Client: The target is the FKBP-type PPIase domain of Synechococcus trigger factor: GDVAVVSFSGVFSDDKSAIEGGSANGLDVELEEGRMISGFVEGVVGMKPGDKKDVDCQFPDDYPEETCRGRKALFSISLDELKGRELP
The starting nanobody is: QVQLQESGGGLVQPGGSLRLSCAASGSISNIYLAGWYRQAPGKQREPVAISSRSGNLYYAEPVKGRFTISRDNAQNKVYLQMNSLKPEDTAVYYCWLLEFPSPGDSWGQGTQVTVSS
Where does it sit?

Consultant: Numbering each chain sequentially, its CDR3 lies against a hydrophobic patch formed by target F8, I19, M36, I37, F40, F59 and F75, and against the loop carrying Y63 and P64. CDR1 and CDR2 meet target E20, G21, S23, L27 and E65. All structures and effects here are a model's predictions, and real binding may differ.

Client: Take the starting design as the reference. Binder Y32 hydrogen-bonds to the target's E20 backbone, and P101 touches target F8, M36, I37 and F40. What do Y32L and P101W do?

Consultant: Predicted affinity falls. The mutant has no reliable pose, so its contacts are unknown. Leucine cannot make that hydrogen bond, and tryptophan may be too bulky.

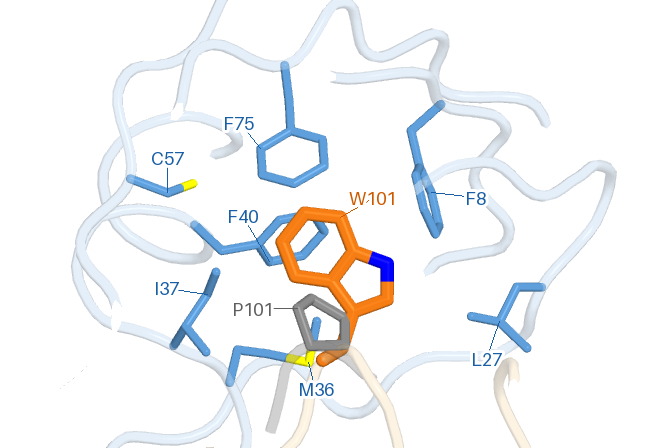
P101W near target F8, M36 and F40, with the old side chain gray, the new one orange and target residues blue. These views use one predicted model apiece and draw its polar contacts as dashes; the text follows the consensus of the predictions, so the two can differ.

Client: In CDR2, R53 hydrogen-bonds to the target backbone at G21 and S23. What about R53K with P101L?

Consultant: The pair is computed to be unfavorable. Its placement is uncertain, leaving no contacts to explain why.

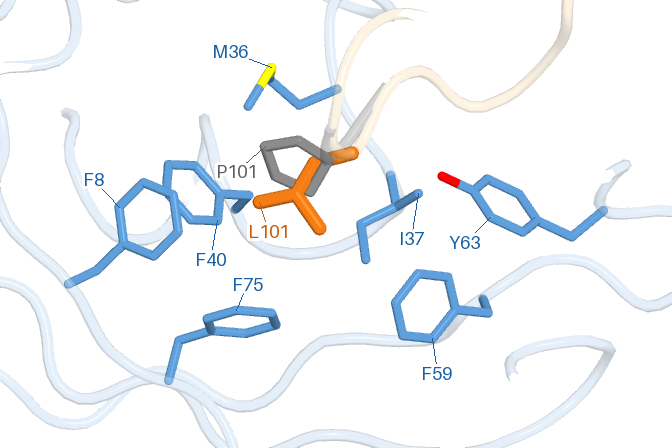
P101L beside target F8, I37 and F59.

Client: L98 rests on target Y63 and P64, and F100 on F8, I19, G22, F59 and F75. And L98V, F100L and P101N together?

Consultant: Predicted affinity falls sharply, and no clear pose emerges. Two smaller side chains and a polar one probably cover this oily surface poorly.

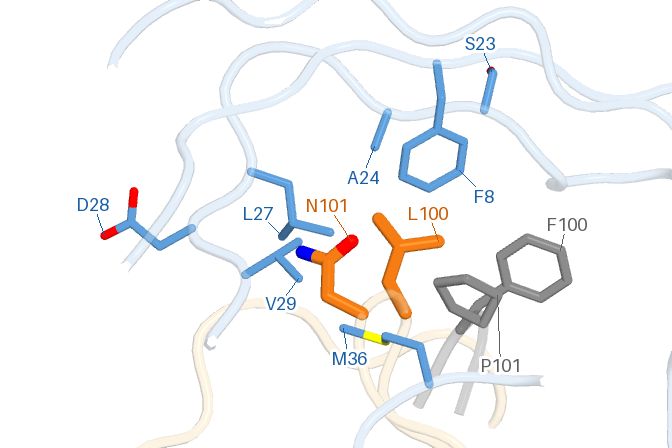
F100L and P101N, overlaid on the earlier pose, near target F8, L27 and M36.

Client: S102 only grazes target R35, M36, I37 and Y63. Suppose S102Y accompanies P101L?

Consultant: Predicted affinity is essentially unchanged, so the reference stays. L101 reaches farther, to target F59 and F75, and Y102 lies against R35 and M36, yet the added contact brings no net gain.

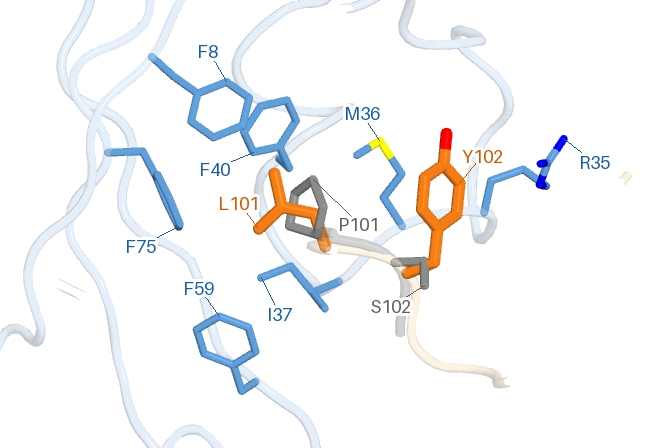
P101L and S102Y with target R35, M36, F59 and F75.

Client: P103 touches target M36, while L98 and D105 both touch P64. How does L98H, P103L and D105G fare?

Consultant: It outperforms in silico and becomes the reference. H98 keeps target Y63 and P64, G105 makes no lasting contact, and binder F100 gains Y63. L103 spreads over target R35, M36, I37 and P60 and forms a backbone hydrogen bond with R35. Unlike proline, leucine has a backbone NH to donate, which plausibly helps, though the three replacements share the credit.

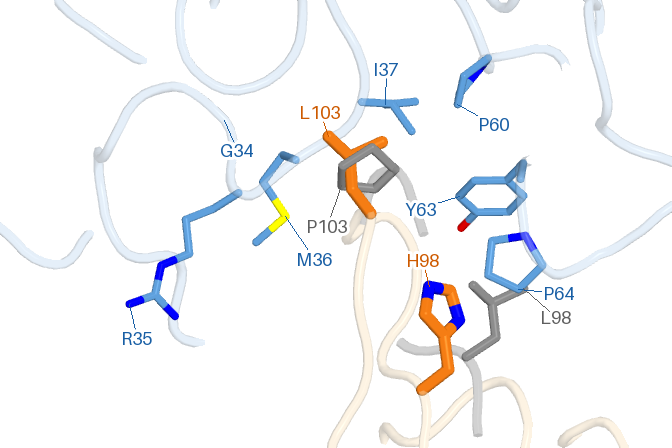
P103L and L98H with target R35, P60, Y63 and P64.

Client: H98, P101 and L103 line the stretches around target Y63 and M36. What follows from H98I, P101T and L103E?

Consultant: The predicted effect is strongly negative, with no dependable pose. Putting a hydroxyl and a charge against largely nonpolar surface may be costly.

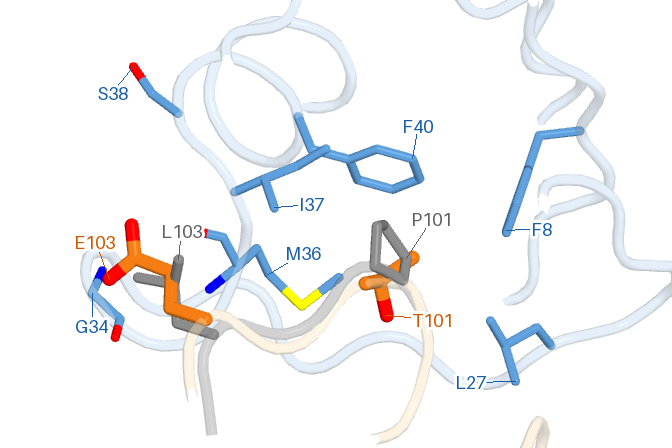
P101T and L103E near target F8, M36 and I37.

Client: S54 hydrogen-bonds to target E20, and S102 skims R35 and M36. What about S54R with S102I?

Consultant: This is predicted to weaken binding greatly. Arginine might seem a natural partner for E20, but the mutant has no settled pose, and the cause is unclear.

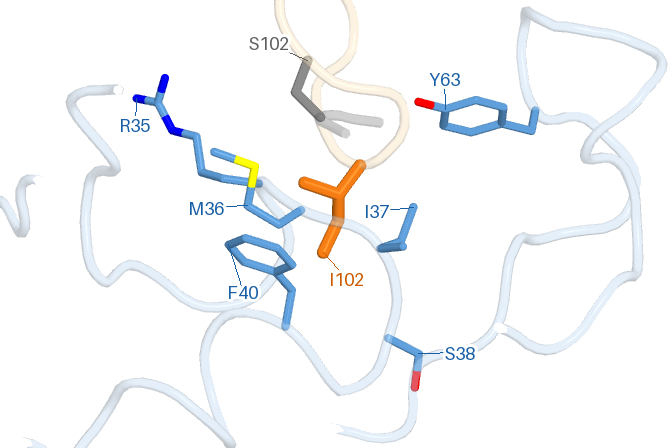
S102I, overlaid on the earlier pose, near target R35, M36 and Y63.

Client: In CDR1, L33 sits on target P64 and E65. L103 covers R35, and G104 barely reaches it. And L33R, L103F and G104A?

Consultant: Predicted affinity drops steeply, and the arrangement becomes uncertain. All three replacements add bulk, so crowding is one possibility.

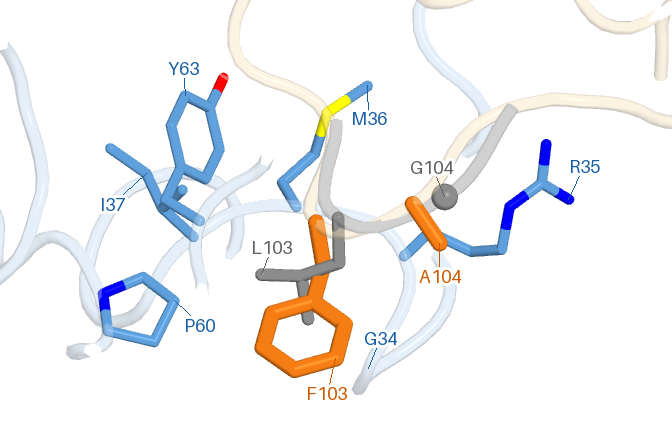
L103F and G104A near target R35, M36 and P60.

Client: F100 and P101 share the patch around target F8, with S102 at its edge. What do F100A, P101L and S102G give?

Consultant: The mutant underperforms in silico. L101 reaches target F59 and F75, but A100 retains only F8, and G102 still hardly touches anything. Binder Y32 and R53 also lose their hydrogen bonds to the target backbone. Leucine apparently cannot make up for the missing ring.

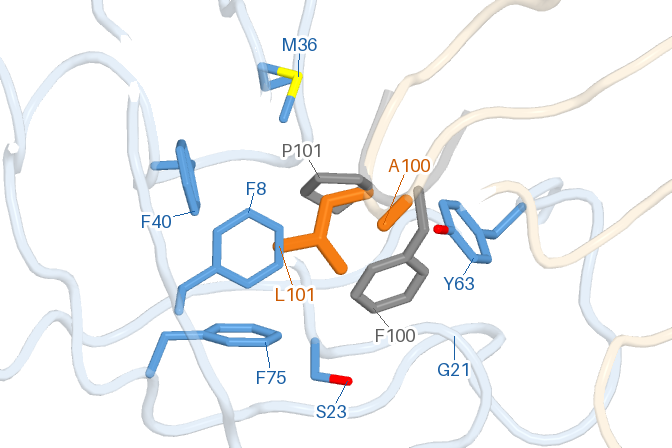
P101L and F100A with target F8, F40 and F75.

Client: E99 touches target L27, Y32 touches G21 and E65, and P101 touches I37. How about Y32K, E99W and P101V?

Consultant: They are computed to be highly unfavorable. Without a trustworthy pose, no single replacement can be blamed.

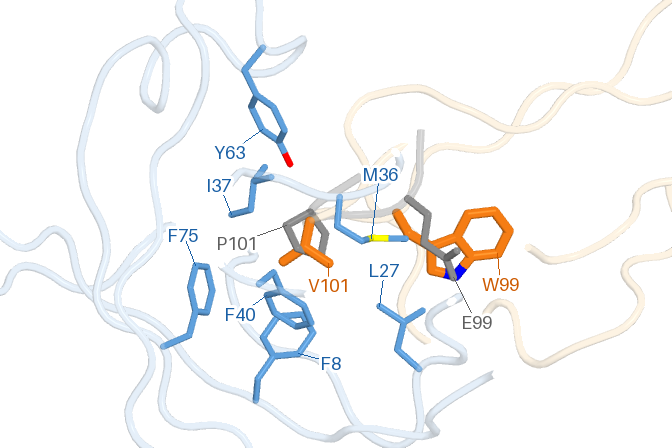
P101V and E99W near target F8, L27 and I37.

Client: Consider S54D, at the hydrogen bond to target E20, with L103Y, at the contact with R35, M36, I37 and P60.

Consultant: Predicted affinity falls. D54 loses steady contact, perhaps repelled by target E20. Y103 keeps the backbone bond but no longer packs against R35 or I37, suggesting that leucine fits better. Binder R53 also loses its bond to target S23.

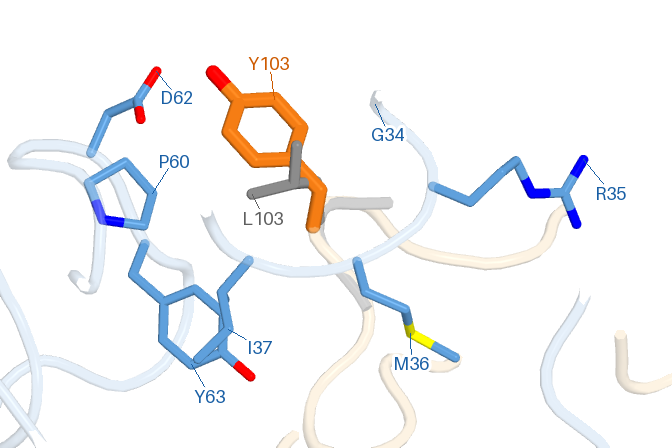
L103Y with target R35, M36 and P60.

Client: L33 meets target P64 and E65, S54 meets E20, and E99 meets L27. What of L33W, S54P and E99D?

Consultant: The predicted effect is negative, and the pose is unresolved. Proline removes the hydroxyl that bonded to E20, though either other replacement could matter.

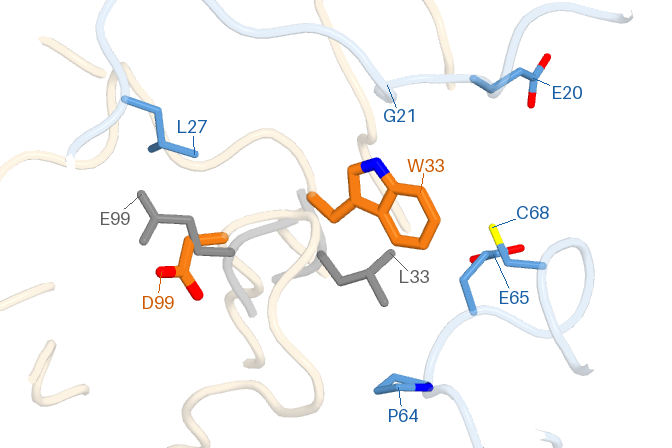
L33W and E99D near target L27, P64 and E65.

Client: Y32 bonds to the target's E20 backbone, F100 fills the aromatic patch, and L103 covers M36. And Y32T, F100Y and L103I?

Consultant: This mutant underperforms badly in silico, with no convincing placement. Two replacements look conservative, but a hydroxyl at 100 may be hard to bury, and isoleucine branches closer to the backbone than leucine.

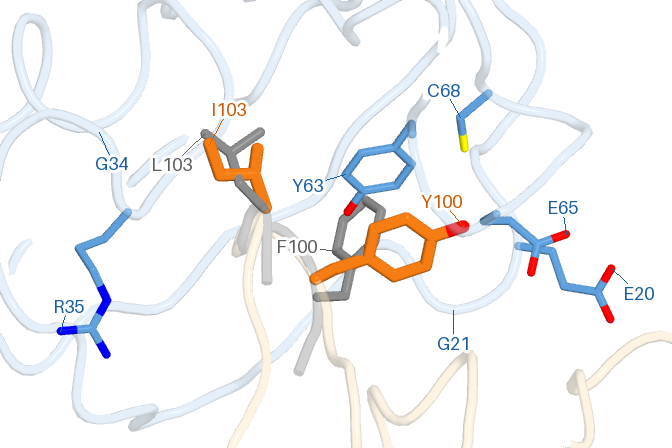
F100Y and L103I near target G21, R35 and Y63.

Client: L33 and H98 both lean on target P64. What happens with L33G and H98S?

Consultant: Predicted affinity falls a long way, and no firm pose remains. Shrinking both probably leaves the target's Y63 to E65 loop unsupported.

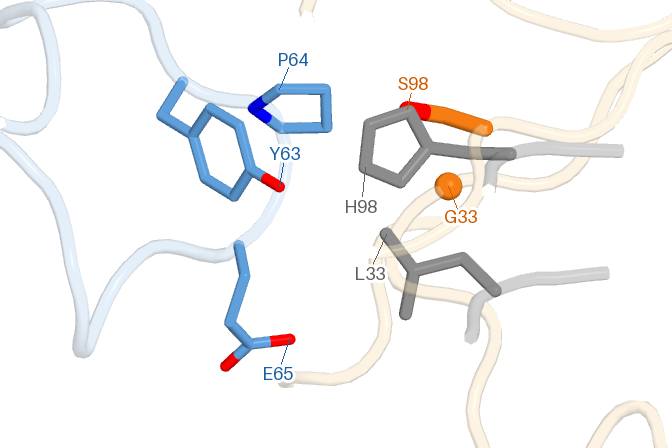
H98S and L33G near target Y63, P64 and E65.

Client: Y32 contacts target E20, G21 and E65, and P101 has a backbone bond with I37. What about Y32D with P101L?

Consultant: The pair is predicted to strengthen binding and becomes the reference. L101 keeps the I37 bond, adds packing on target F59 and F75, and hydrogen-bonds through its backbone to Y63. D32 also bonds to Y63, despite the like charge of E65 nearby. These gains seem to outweigh binder R53 losing S23 and F100 losing Y63. Earlier mutants containing P101L showed no gain, so its value probably depends on its neighbors.

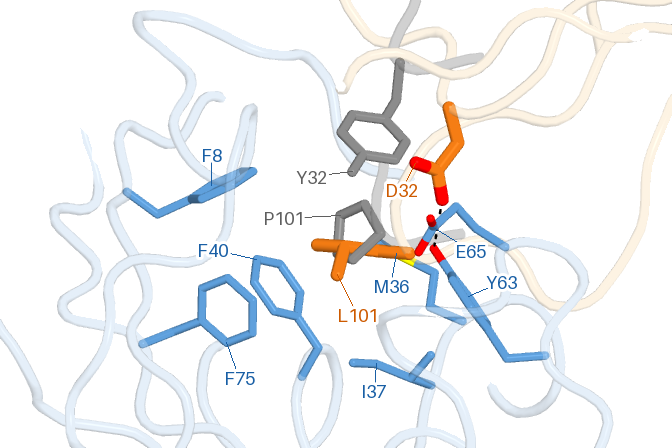
P101L and Y32D with target F8, Y63, E65 and F75.

Client: D32 now bonds to target Y63, and F100 sits among F8, I19, F59 and F75. And D32N with F100Y?

Consultant: That is computed to be unfavorable. N32 bonds to target E65 instead of Y63, and Y100 touches only G21 and G22. Leaving the hydrophobic patch probably costs more than removing the charge repulsion saves.

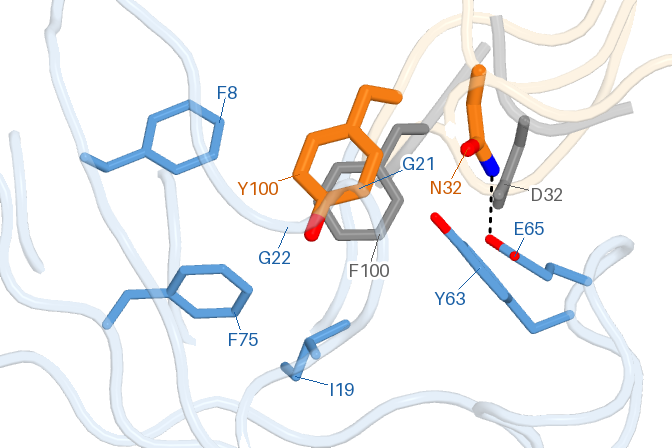
F100Y and D32N with target G21, G22, Y63 and E65.

Client: R53 bonds to the target's G21 backbone, while S102 brushes R35 and M36. How do R53K and S102Y fare?

Consultant: Predicted affinity rises, making this the reference. K53 rests on G21 without the hydrogen bond, and Y102 packs against R35 and M36. The ring's extra coverage may help, but each replacement appeared earlier in a mutant that did not improve, so context seems to matter.

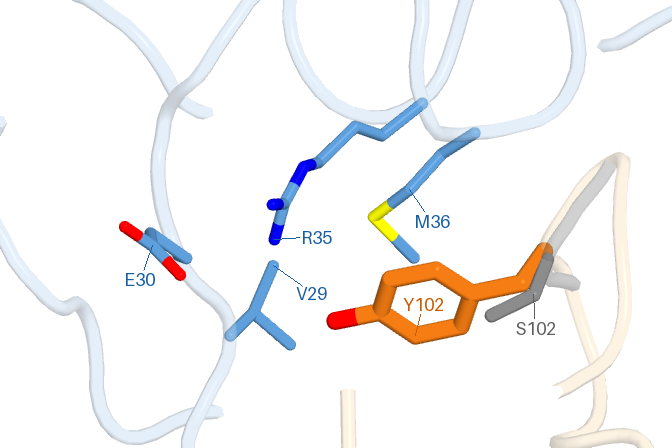
S102Y with target R35 and M36.

Client: E99 grazes target Y63, F100 occupies the aromatic patch, and L103 covers R35, M36, I37 and P60. What about E99L, F100H and L103S?

Consultant: They are predicted to weaken binding severely. L99 has no stable contact, H100 shifts to target G21 and bonds to its backbone, and S103 bonds to the G34 and R35 backbone. Binder L101 loses its packing on M36 and I37. The new hydrogen bonds appear to be a poor trade for hydrophobic burial.

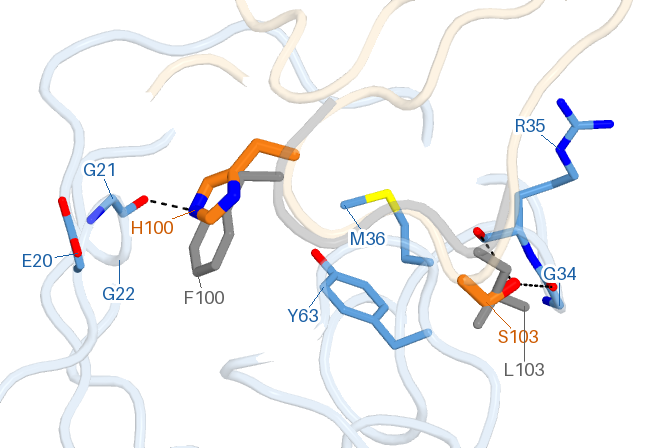
F100H and L103S with target G21, G34 and R35.

Client: Which design is best overall?

Consultant: The one carrying Y32D, R53K, L98H, P101L, S102Y, P103L and D105G. It far outperforms the start in silico, though confidence in its interface is only moderate: QVQLQESGGGLVQPGGSLRLSCAASGSISNIDLAGWYRQAPGKQREPVAISSKSGNLYYAEPVKGRFTISRDNAQNKVYLQMNSLKPEDTAVYYCWLHEFLYLGGSWGQGTQVTVSS

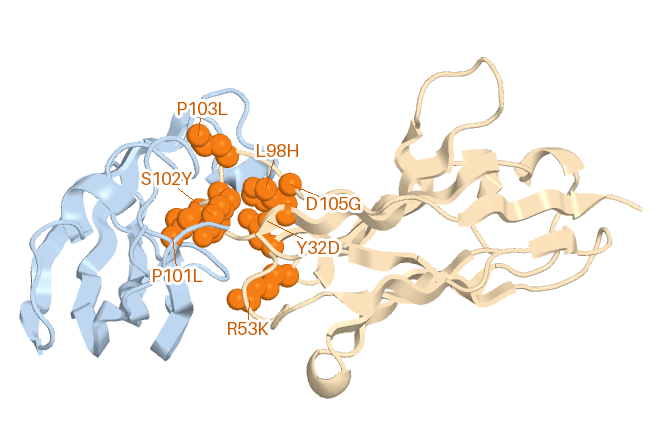
The final complex, with the target pale blue, the binder pale orange and side chains that differ from the start as orange spheres.

Client: What does this target want from a binder?

Consultant: The predictions favor a hydrophobic CDR3: phenylalanine at 100 and leucine at 101 against target F8, F59 and F75, tyrosine at 102 over R35 and M36, and leucine at 103 reaching P60. Backbone hydrogen bonds from 101 to target I37 and from 103 to R35 secure that loop. Around it, binder L33, W96 and H98 hold target P64, D32 bonds to Y63, and a small serine at 54 fits beside E20.

They disfavor smaller or more polar residues at 100, polar ones at 101 and 103, aromatics at 103, and stripping side chains away from target P64. Because replacements always come in groups, these preferences are inferences from combinations.